# Reshaping a minibinder against the lysozyme inhibitor LprI

The starting design was a 66-residue helical minibinder, set against a helical patch on an LprI N-terminal domain-containing protein from Donghicola.

Target sequence: MTFRMGAVCAVCLAAFMTPATAEVSIEAVDTCLEQAFTAGTNPNECVDQAHQTCGTMPEDMHSASALCFTKAREDWGAGIAAQMDALKAKADDKIMSIAGIEVKYDILSSLLQCDRMEELNRLSDQSGELILRQKAGCESTASGLAYVRLVWRSRSLK

Starting binder: SKEELLEKLTEYMESGDKEKFVEALEELDEMEGGSESIVEFFLEQFEKIDNYVLFFELAKFFVKRL

The two are predicted to dock like this:
Amino acid sequence: MTFRMGAVCAVCLAAFMTPATAEVSIEAVDTCLEQAFTAGTNPNECVDQAHQTCGTMPEDMHSASALCFTKAREDWGAGIAAQMDALKAKADDKIMSIAGIEVKYDILSSLLQCDRMEELNRLSDQSGELILRQKAGCESTASGLAYVRLVWRSRSLK
Amino acid sequence: SKEELLEKLTEYMESGDKEKFVEALEELDEMEGGSESIVEFFLEQFEKIDNYVLFFELAKFFVKRL
């Protein structure tokens, strides 16, 4: 009898040494943003691209999609923190304070809107799982757009 | 107690422990007067917090009170 894949677990660990398990790769997003800014195209589309896996799951996987968006939102949050840290290298304390407050207001305003969207959706016959997915997607998009705005503002610093 | 939970919230915020931070918020929210304590904690931390993952979680509790 095998040890129920104990040795295979070691092989699985090696297989998982490839790209990170994050739902959003900030590095890939930054590449997308660089191209969009250079080409003059809409950088907000980079958020949609990053969400493609979460947003295209089948209708019978709403709970998995909601979890995917929840993890994506955390990835966006980590990206915001890293971008704020990078901004410290070229911005004084006043600029840092303004940037931090603006990101926080972005998040608060979007959370209020996502709550209103949830309330409207609960007036329908939609399942609880679908409503949860829609709210998680709304919240992750809000974080992604806040990240994009922060990066755009950071590019304008001299 | 509420004061113990508020001390834990500060500790977890500094350590970045999301799971424990959310658990403490949920526990505090269920206590009598806990929602007021969460609002006060949010206003106190608003300009200071730089962990945006935890900021998002705290903000979710705050907007429920609006």
């Amino acid at each position: 009898m095998t040890f129920r894949m104990g040795a295979v677990c070691a092989v699985c660990l090696a297989a998982f040494m490839t790209p990170a398990t994050a739902e959003v790769s900030i590095e890939a997003v930054d590449t997308c943003l660089e191209q969009a800014f250079t080409a003059g195209t809409n950088p907000n589309e980079c958020v949609d691209q990053a969400h493609q896996t979460c947003g295209t799951m089948p209708e019978d996987m709403h709970s998995a999609s909601a979890l995917c968006f929840t993890k994506a939102r955390e990835d966006w949050g980590a990206g915001i923190a890293a971008q704020m840290d990078a901004l410290k290298a070229k911005a004084d304390d006043k600029i840092m304070s303004i940037a931090g407050i603006e990101v926080k207001y972005d998040i608060l305003s979007s959370l209020l809107q996502c709550d209103r969207m949830e309330e409207l959706n609960r007036l329908s016959d939609q399942s609880g799982e679908l409503i949860l997915r829609q709210k998680a997607g709304c919240e992750s998009t809000a974080s992604g757009l806040a990240y994009v705005r922060l990066v755009w503002r950071s590019r304008s610093l001299k | 107690s509420k004061e113990e939970l508020l001390e834990k919230l500060t500790e977890y915020m500094e350590s970045g422990d999301k799971e424990k931070f959310v658990e403490a918020l949920e526990e505090l929210d269920e206590m009598e007067g806990g929602s007021e304590s969460i609002v006060e904690f949010f206003l106190e931390q608003f300009e200071k917090i730089d962990n945006y993952v935890l900021f998002f979680e705290l903000a979710k509790f705050f907007v429920k009170r609006l």

The binder's fourth helix made most of the contacts, reaching the target's Ile80, Met84, Ile107 and Leu111, with the charged Arg73 and Glu139 alongside. Its third helix and the following loop met the target's Lys104. All structures and outcomes here were computed, and none was tested experimentally. Each trial altered the incumbent, the best binder so far.

## Trial 1: F42Y and K60P

The binder's Phe42 rested on the target's Leu108, while Lys60 touched Leu111 and formed a salt bridge with Glu139. The predicted effect was strongly negative. No reliable pose emerged, perhaps because proline, lacking a backbone NH, disrupted the fourth helix.

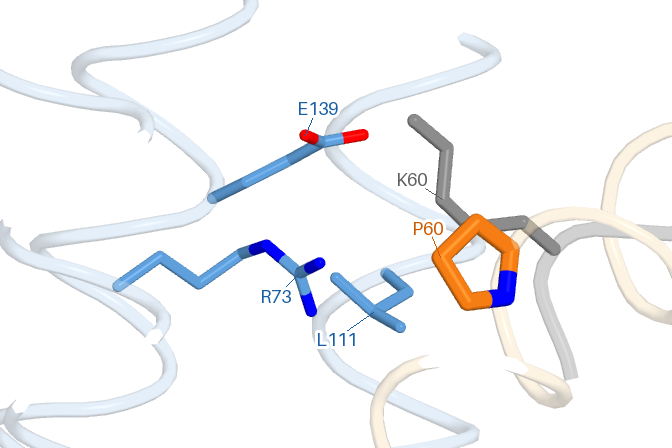
K60P near the target's Arg73, Leu111 and Glu139, with the old side chain gray, the new one orange and target residues blue. Only one of the repeated predictions is pictured each time, with dashes for its possible hydrogen bonds; the description keeps to bonds found in a majority of the models.

## Trial 2: E47I, Y52R and F55L

Glu47 grazed the target's Lys104, Tyr52 lay against Ile80, Ala81, Met84, Val103 and Lys104, and Phe55 covered Lys104 and Ile107. Predicted affinity was much lower. The complex could not be modelled with confidence; arginine probably suited Tyr52's largely nonpolar site poorly, though it was not tested alone.

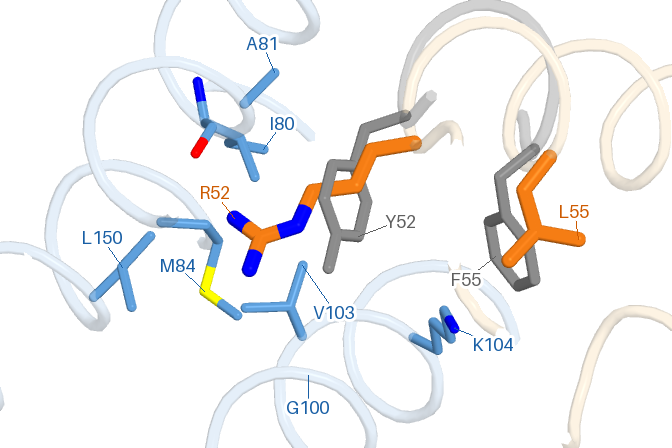
Y52R and F55L, overlaid on the earlier pose, near the target's Ile80, Met84 and Lys104.

## Trial 3: K18R, E47P and L66V

Lys18 paired with the target's Glu74, Glu47 brushed Lys104, and Leu66 touched Leu112. Predicted binding was essentially unchanged. Arg18 preserved the salt bridge, Pro47 remained marginal, and Val66 scarcely reached the target's Leu112, suggesting that this contact mattered little.

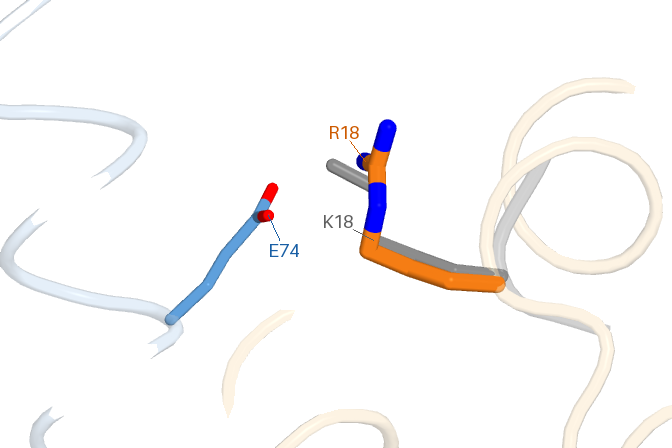
K18R beside the target's Glu74.

## Trial 4: F56E, E57R and L66E

Phe56 contacted the target's Arg73, Ile107, Leu111 and Glu139, Glu57 formed a salt bridge with Arg73, and Leu66 met Leu112. The modelled interaction got weaker. Without a dependable pose, the explanation was tentative: two nonpolar contacts had become acidic, and a charge that complemented the target's Arg73 had been reversed.

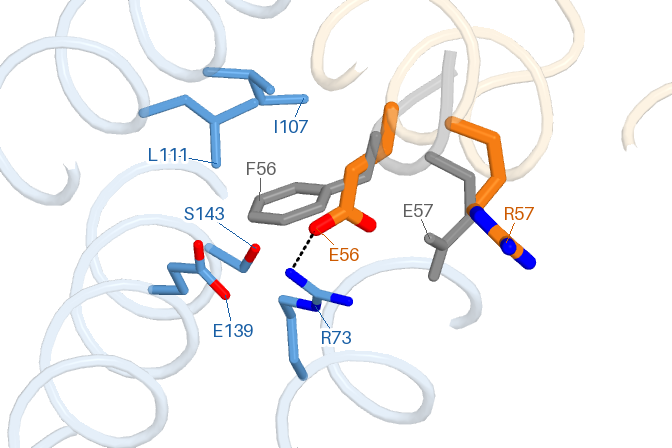
F56E and E57R near the target's Arg73, Ile107, Leu111 and Glu139.

## Trial 5: M13L and V53D

Met13, in the first helix, had no lasting target contact, and Val53 sat against the target's Gly77. Predicted binding improved, making this the incumbent. Leu13 also stayed off the interface, while Asp53 formed a salt bridge with the target's Arg73. That pairing may have helped, but so might a change within the binder from Leu13.

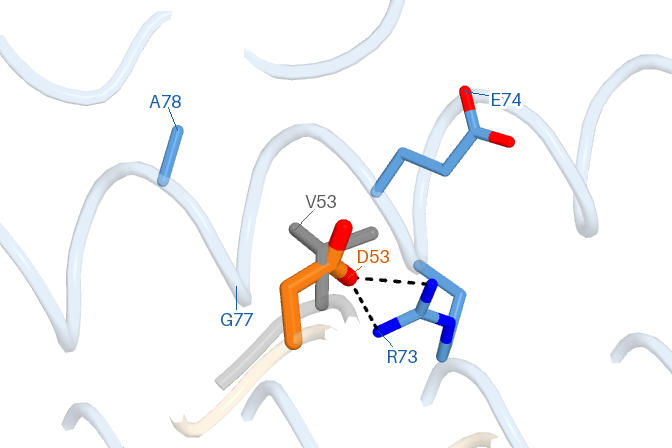
V53D near the target's Arg73, Glu74 and Gly77.

## Trial 6: F56I and K60R

Phe56 spanned the target's Arg73, Ile107, Leu111 and Glu139, and Lys60 met the last two. Predicted affinity was higher, and both substitutions were carried forward. Ile56 touched only the target's Ile107, while Arg60 lay along Arg73 and Leu111 without the Glu139 salt bridge. The contacts did not readily explain the gain, although a smaller residue at 56 may have left room for arginine.

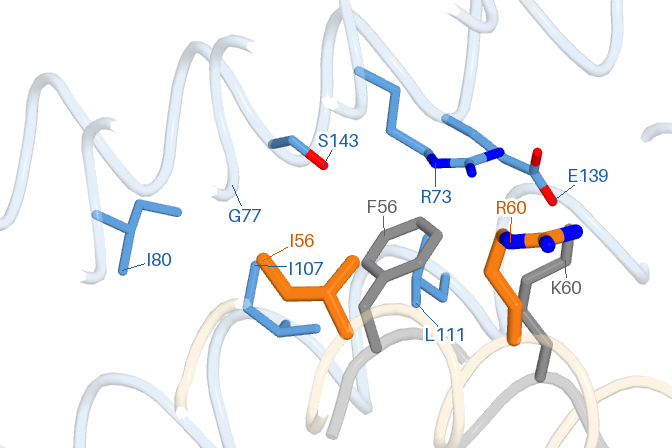
F56I and K60R among the target's Arg73, Ile107, Leu111 and Glu139.

## Trial 7: D53V, I56F and K64R

Asp53 now rested on the target's Gly77, Ile56 touched Ile107, and Lys64 skimmed Asp115. The predicted effect was negative. Val53 and Arg64 met the same partners as their predecessors, while Phe56 spread across the target's Arg73, Ile107, Leu111 and Ser143. Broader contact was evidently not enough, and the ring may have crowded the binder's Arg60.

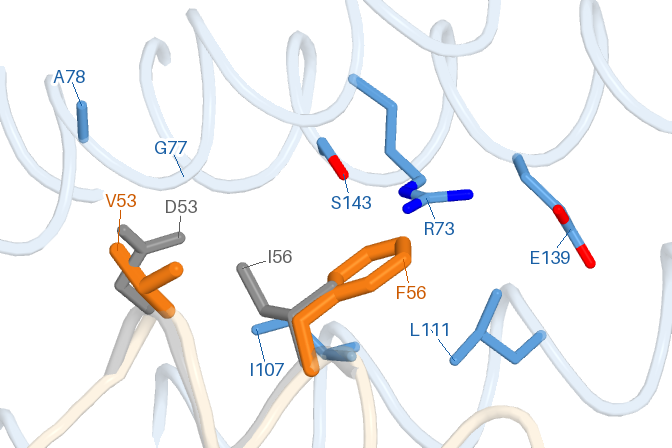
I56F and D53V near the target's Arg73, Gly77, Ile107 and Leu111.

## Trial 8: T10E, D53V and L66Q

Thr10 had no steady partner, Asp53 lay on the target's Gly77, and Leu66 touched Leu112. The modelled interaction got much stronger, and this variant became the incumbent. Val53 packed against the target's Gly77 and Ala78, and the binder's Lys18 and Tyr52 recovered the Glu74 salt bridge and Ile80 contact, respectively. Neither Glu10 nor Gln66 held a target contact.

Valine plausibly suited that small, nonpolar surface. Yet it had also appeared in the previous trial, and Asp53 had arrived with an improvement, so credit belonged to the combination.

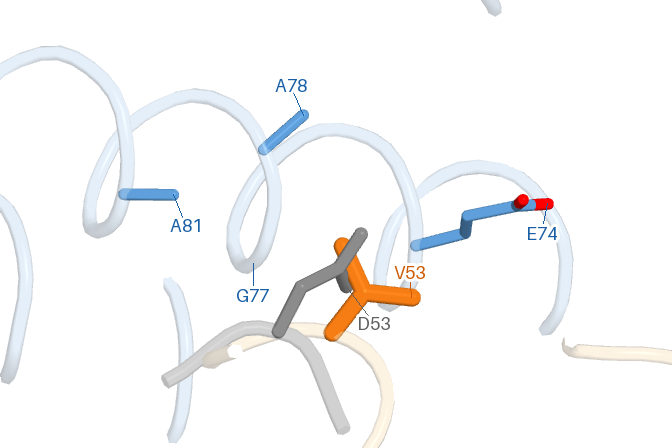
D53V near the target's Gly77 and Ala78.

## Trial 9: E47D and K64R

In this incumbent, Glu47 made a backbone hydrogen bond with the target's Lys104, and Lys64 barely reached Asp115. Predicted affinity stayed about level. Asp47 lost the hydrogen bond, Arg64 remained peripheral, and the binder's Arg65 lost a salt bridge with the target's Glu119. Both lost interactions appeared dispensable.

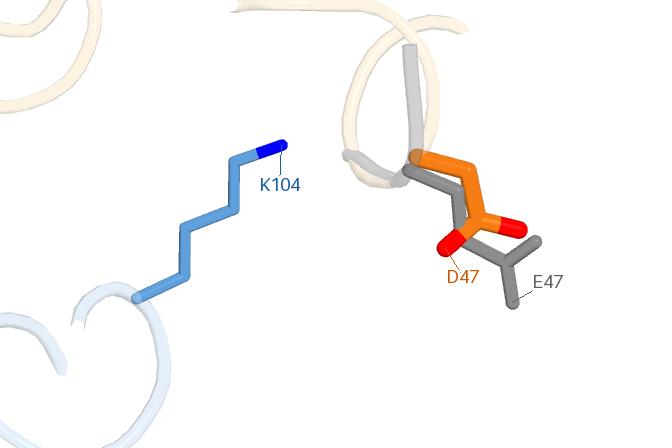
E47D beside the target's Lys104.

## Trial 10: F46Y and Y52R

Phe46 leaned on the target's Lys104 and Tyr105, with a backbone hydrogen bond to the former, and Tyr52 occupied the patch around Ile80 and Met84. Predicted binding was greatly reduced. As in the earlier Arg52 variant, no trustworthy pose was found. A charge on that nonpolar patch was again a likely cause, though Tyr46 may have contributed.

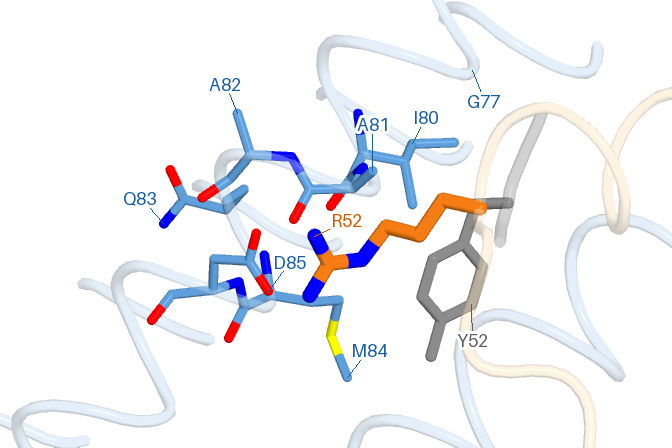
Y52R, overlaid on the earlier pose, near the target's Ile80, Ala81 and Met84.

## Trial 11: K20E and K64R

Lys20 had no stable target contact, and Lys64 lay just within reach of the target's Asp115. The predicted effect was neutral. Glu20 and Arg64 engaged no more than the lysines had, and the binder's Arg65 again lost its salt bridge, consistent with these charges being peripheral.

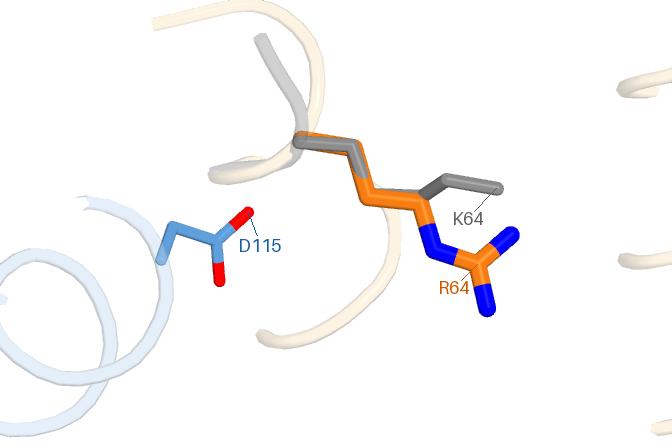
K64R beside the target's Asp115.

## Trial 12: F42Y, F46Y and R60M

Phe42 touched the target's Leu108, and Phe46 touched Lys104 and Tyr105. Arg60 lay along the target's Arg73 and Leu111 and by now had a salt bridge with Glu139. Predicted affinity was lower. Tyr42 kept its contact, Tyr46 kept only the backbone hydrogen bond, and Met60 kept its neighbors but could not pair charges. Lost packing at 46 or the missing salt bridge could have been responsible.

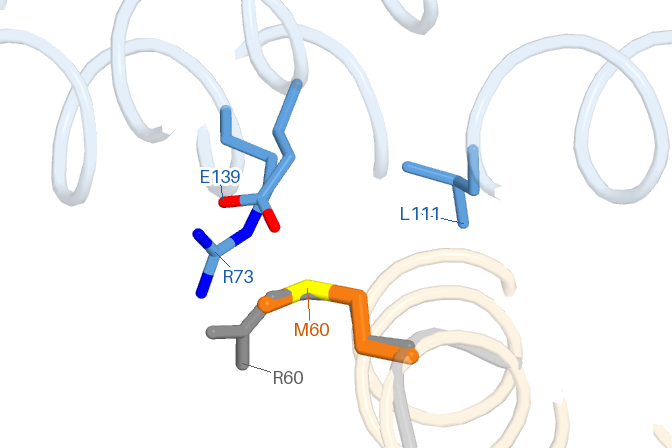
R60M among the target's Arg73, Leu111 and Glu139.

## Trial 13: I56V and R60F

Ile56 touched the target's Arg73 and Ile107, while Arg60 reached Arg73, Leu111 and Glu139. The modelled interaction got far weaker. Val56 retained both partners, but Phe60 touched only the target's Glu139. A rigid, uncharged ring probably could not replace a flexible chain that both packed and formed a salt bridge.

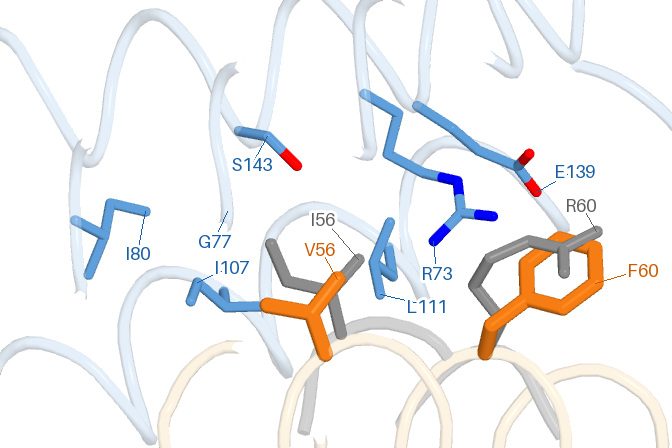
R60F and I56V near the target's Arg73, Ile107, Leu111 and Glu139.

## Trial 14: F46Y, E47D and I49Y

Phe46, Glu47 and Ile49 each made a backbone hydrogen bond with the target's Lys104, and Phe46 also packed against Lys104 and Tyr105. Predicted binding fell sharply. Both new tyrosines kept their hydrogen bonds, but Asp47 did not, and Tyr46 no longer packed on the target's Tyr105. Since E47D had been tolerated earlier, the tyrosines were the likelier problem, perhaps through added bulk around the loop.

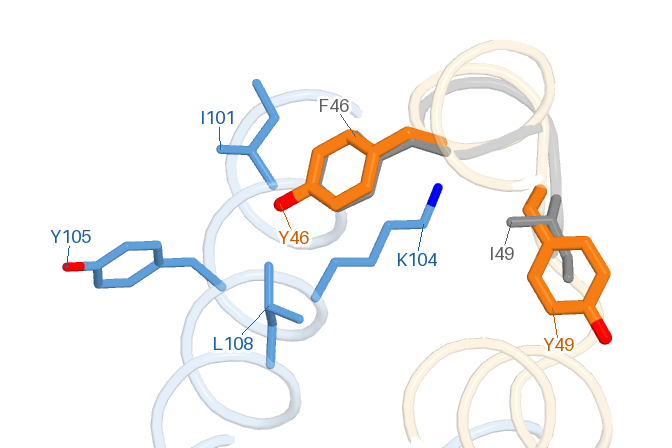
F46Y and I49Y near the target's Lys104 and Tyr105.

## Trial 15: Y52P and F55V

Tyr52 covered the target's Ile80, Ala81, Met84, Val103 and Lys104, and Phe55 covered Lys104 and Ile107. The predicted effect was heavily negative. Pro52 reached only the target's Ile80 and Ala81, and Val55 only Lys104. The smaller side chains probably left too much nonpolar surface uncovered.

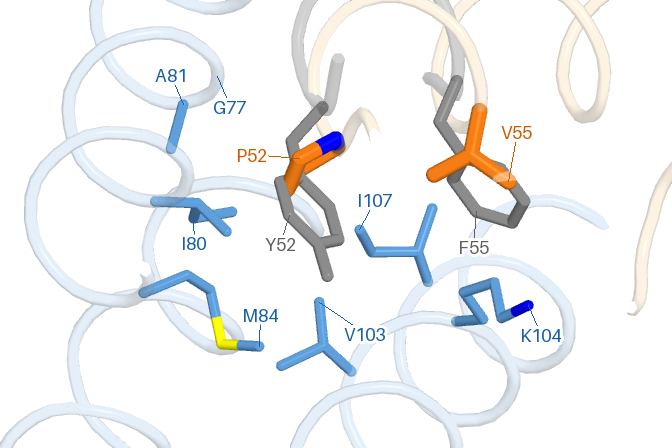
Y52P and F55V near the target's Ile80, Met84, Lys104 and Ile107.

## Trial 16: Y52L and F55W

The same pair, Tyr52 on the target's patch around Met84 and Phe55 on Lys104 and Ile107, was exchanged for other hydrophobic residues. Predicted affinity was far lower. Leu52 held only the target's Met84 and Lys104. Trp55 kept both contacts, but the binder's Phe46 stopped packing on the target's Lys104. Shape, as well as hydrophobicity, appeared to matter.

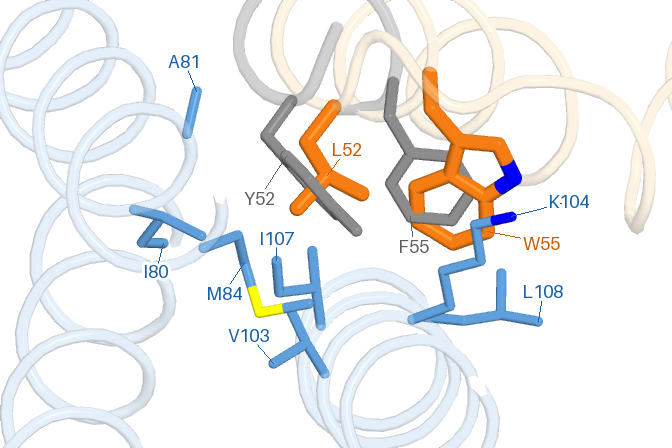
Y52L and F55W near the target's Ile80, Met84, Lys104 and Ile107.

## What the target favored

The best design came from trial 8 and carried T10E, M13L, F56I, K60R and L66Q. Its predicted binding was greatly improved over the start, and its interface was modelled with confidence.

Final binder: SKEELLEKLEEYLESGDKEKFVEALEELDEMEGGSESIVEFFLEQFEKIDNYVLFIELARFFVKRQ

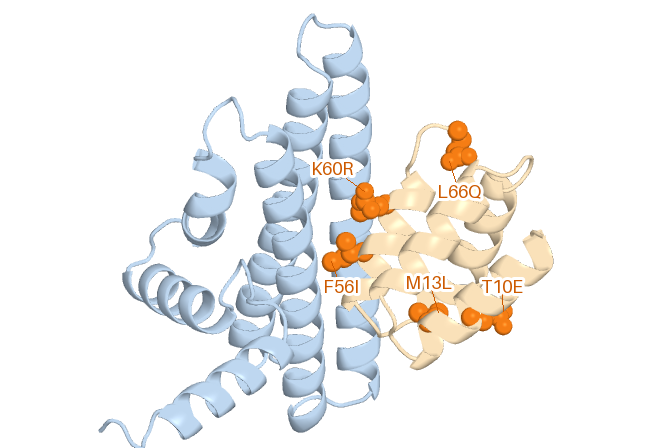
The final complex, with the target pale blue, the binder pale orange and side chains that differ from the start as orange spheres.

The predictions favored an aromatic core on the binder: Tyr52 across the target's Ile80, Met84 and Val103, with Phe46 and Phe55 against Lys104, which also hydrogen-bonded to the binder's backbone. Around that core, they favored compact, branched side chains at 53 and 56, and a long, basic one at 60 that could cross the target's Leu111 to Glu139. The binder's Lys18 and Glu57 complemented the target's Glu74 and Arg73, while positions 20, 47 and 64 appeared tolerant.

The predictions disfavored variants with arginine or smaller residues at 52, tyrosine at 46, uncharged residues at 60, or glutamate at 56 alongside arginine at 57. Because substitutions always came in groups, these preferences remained inferences about combinations.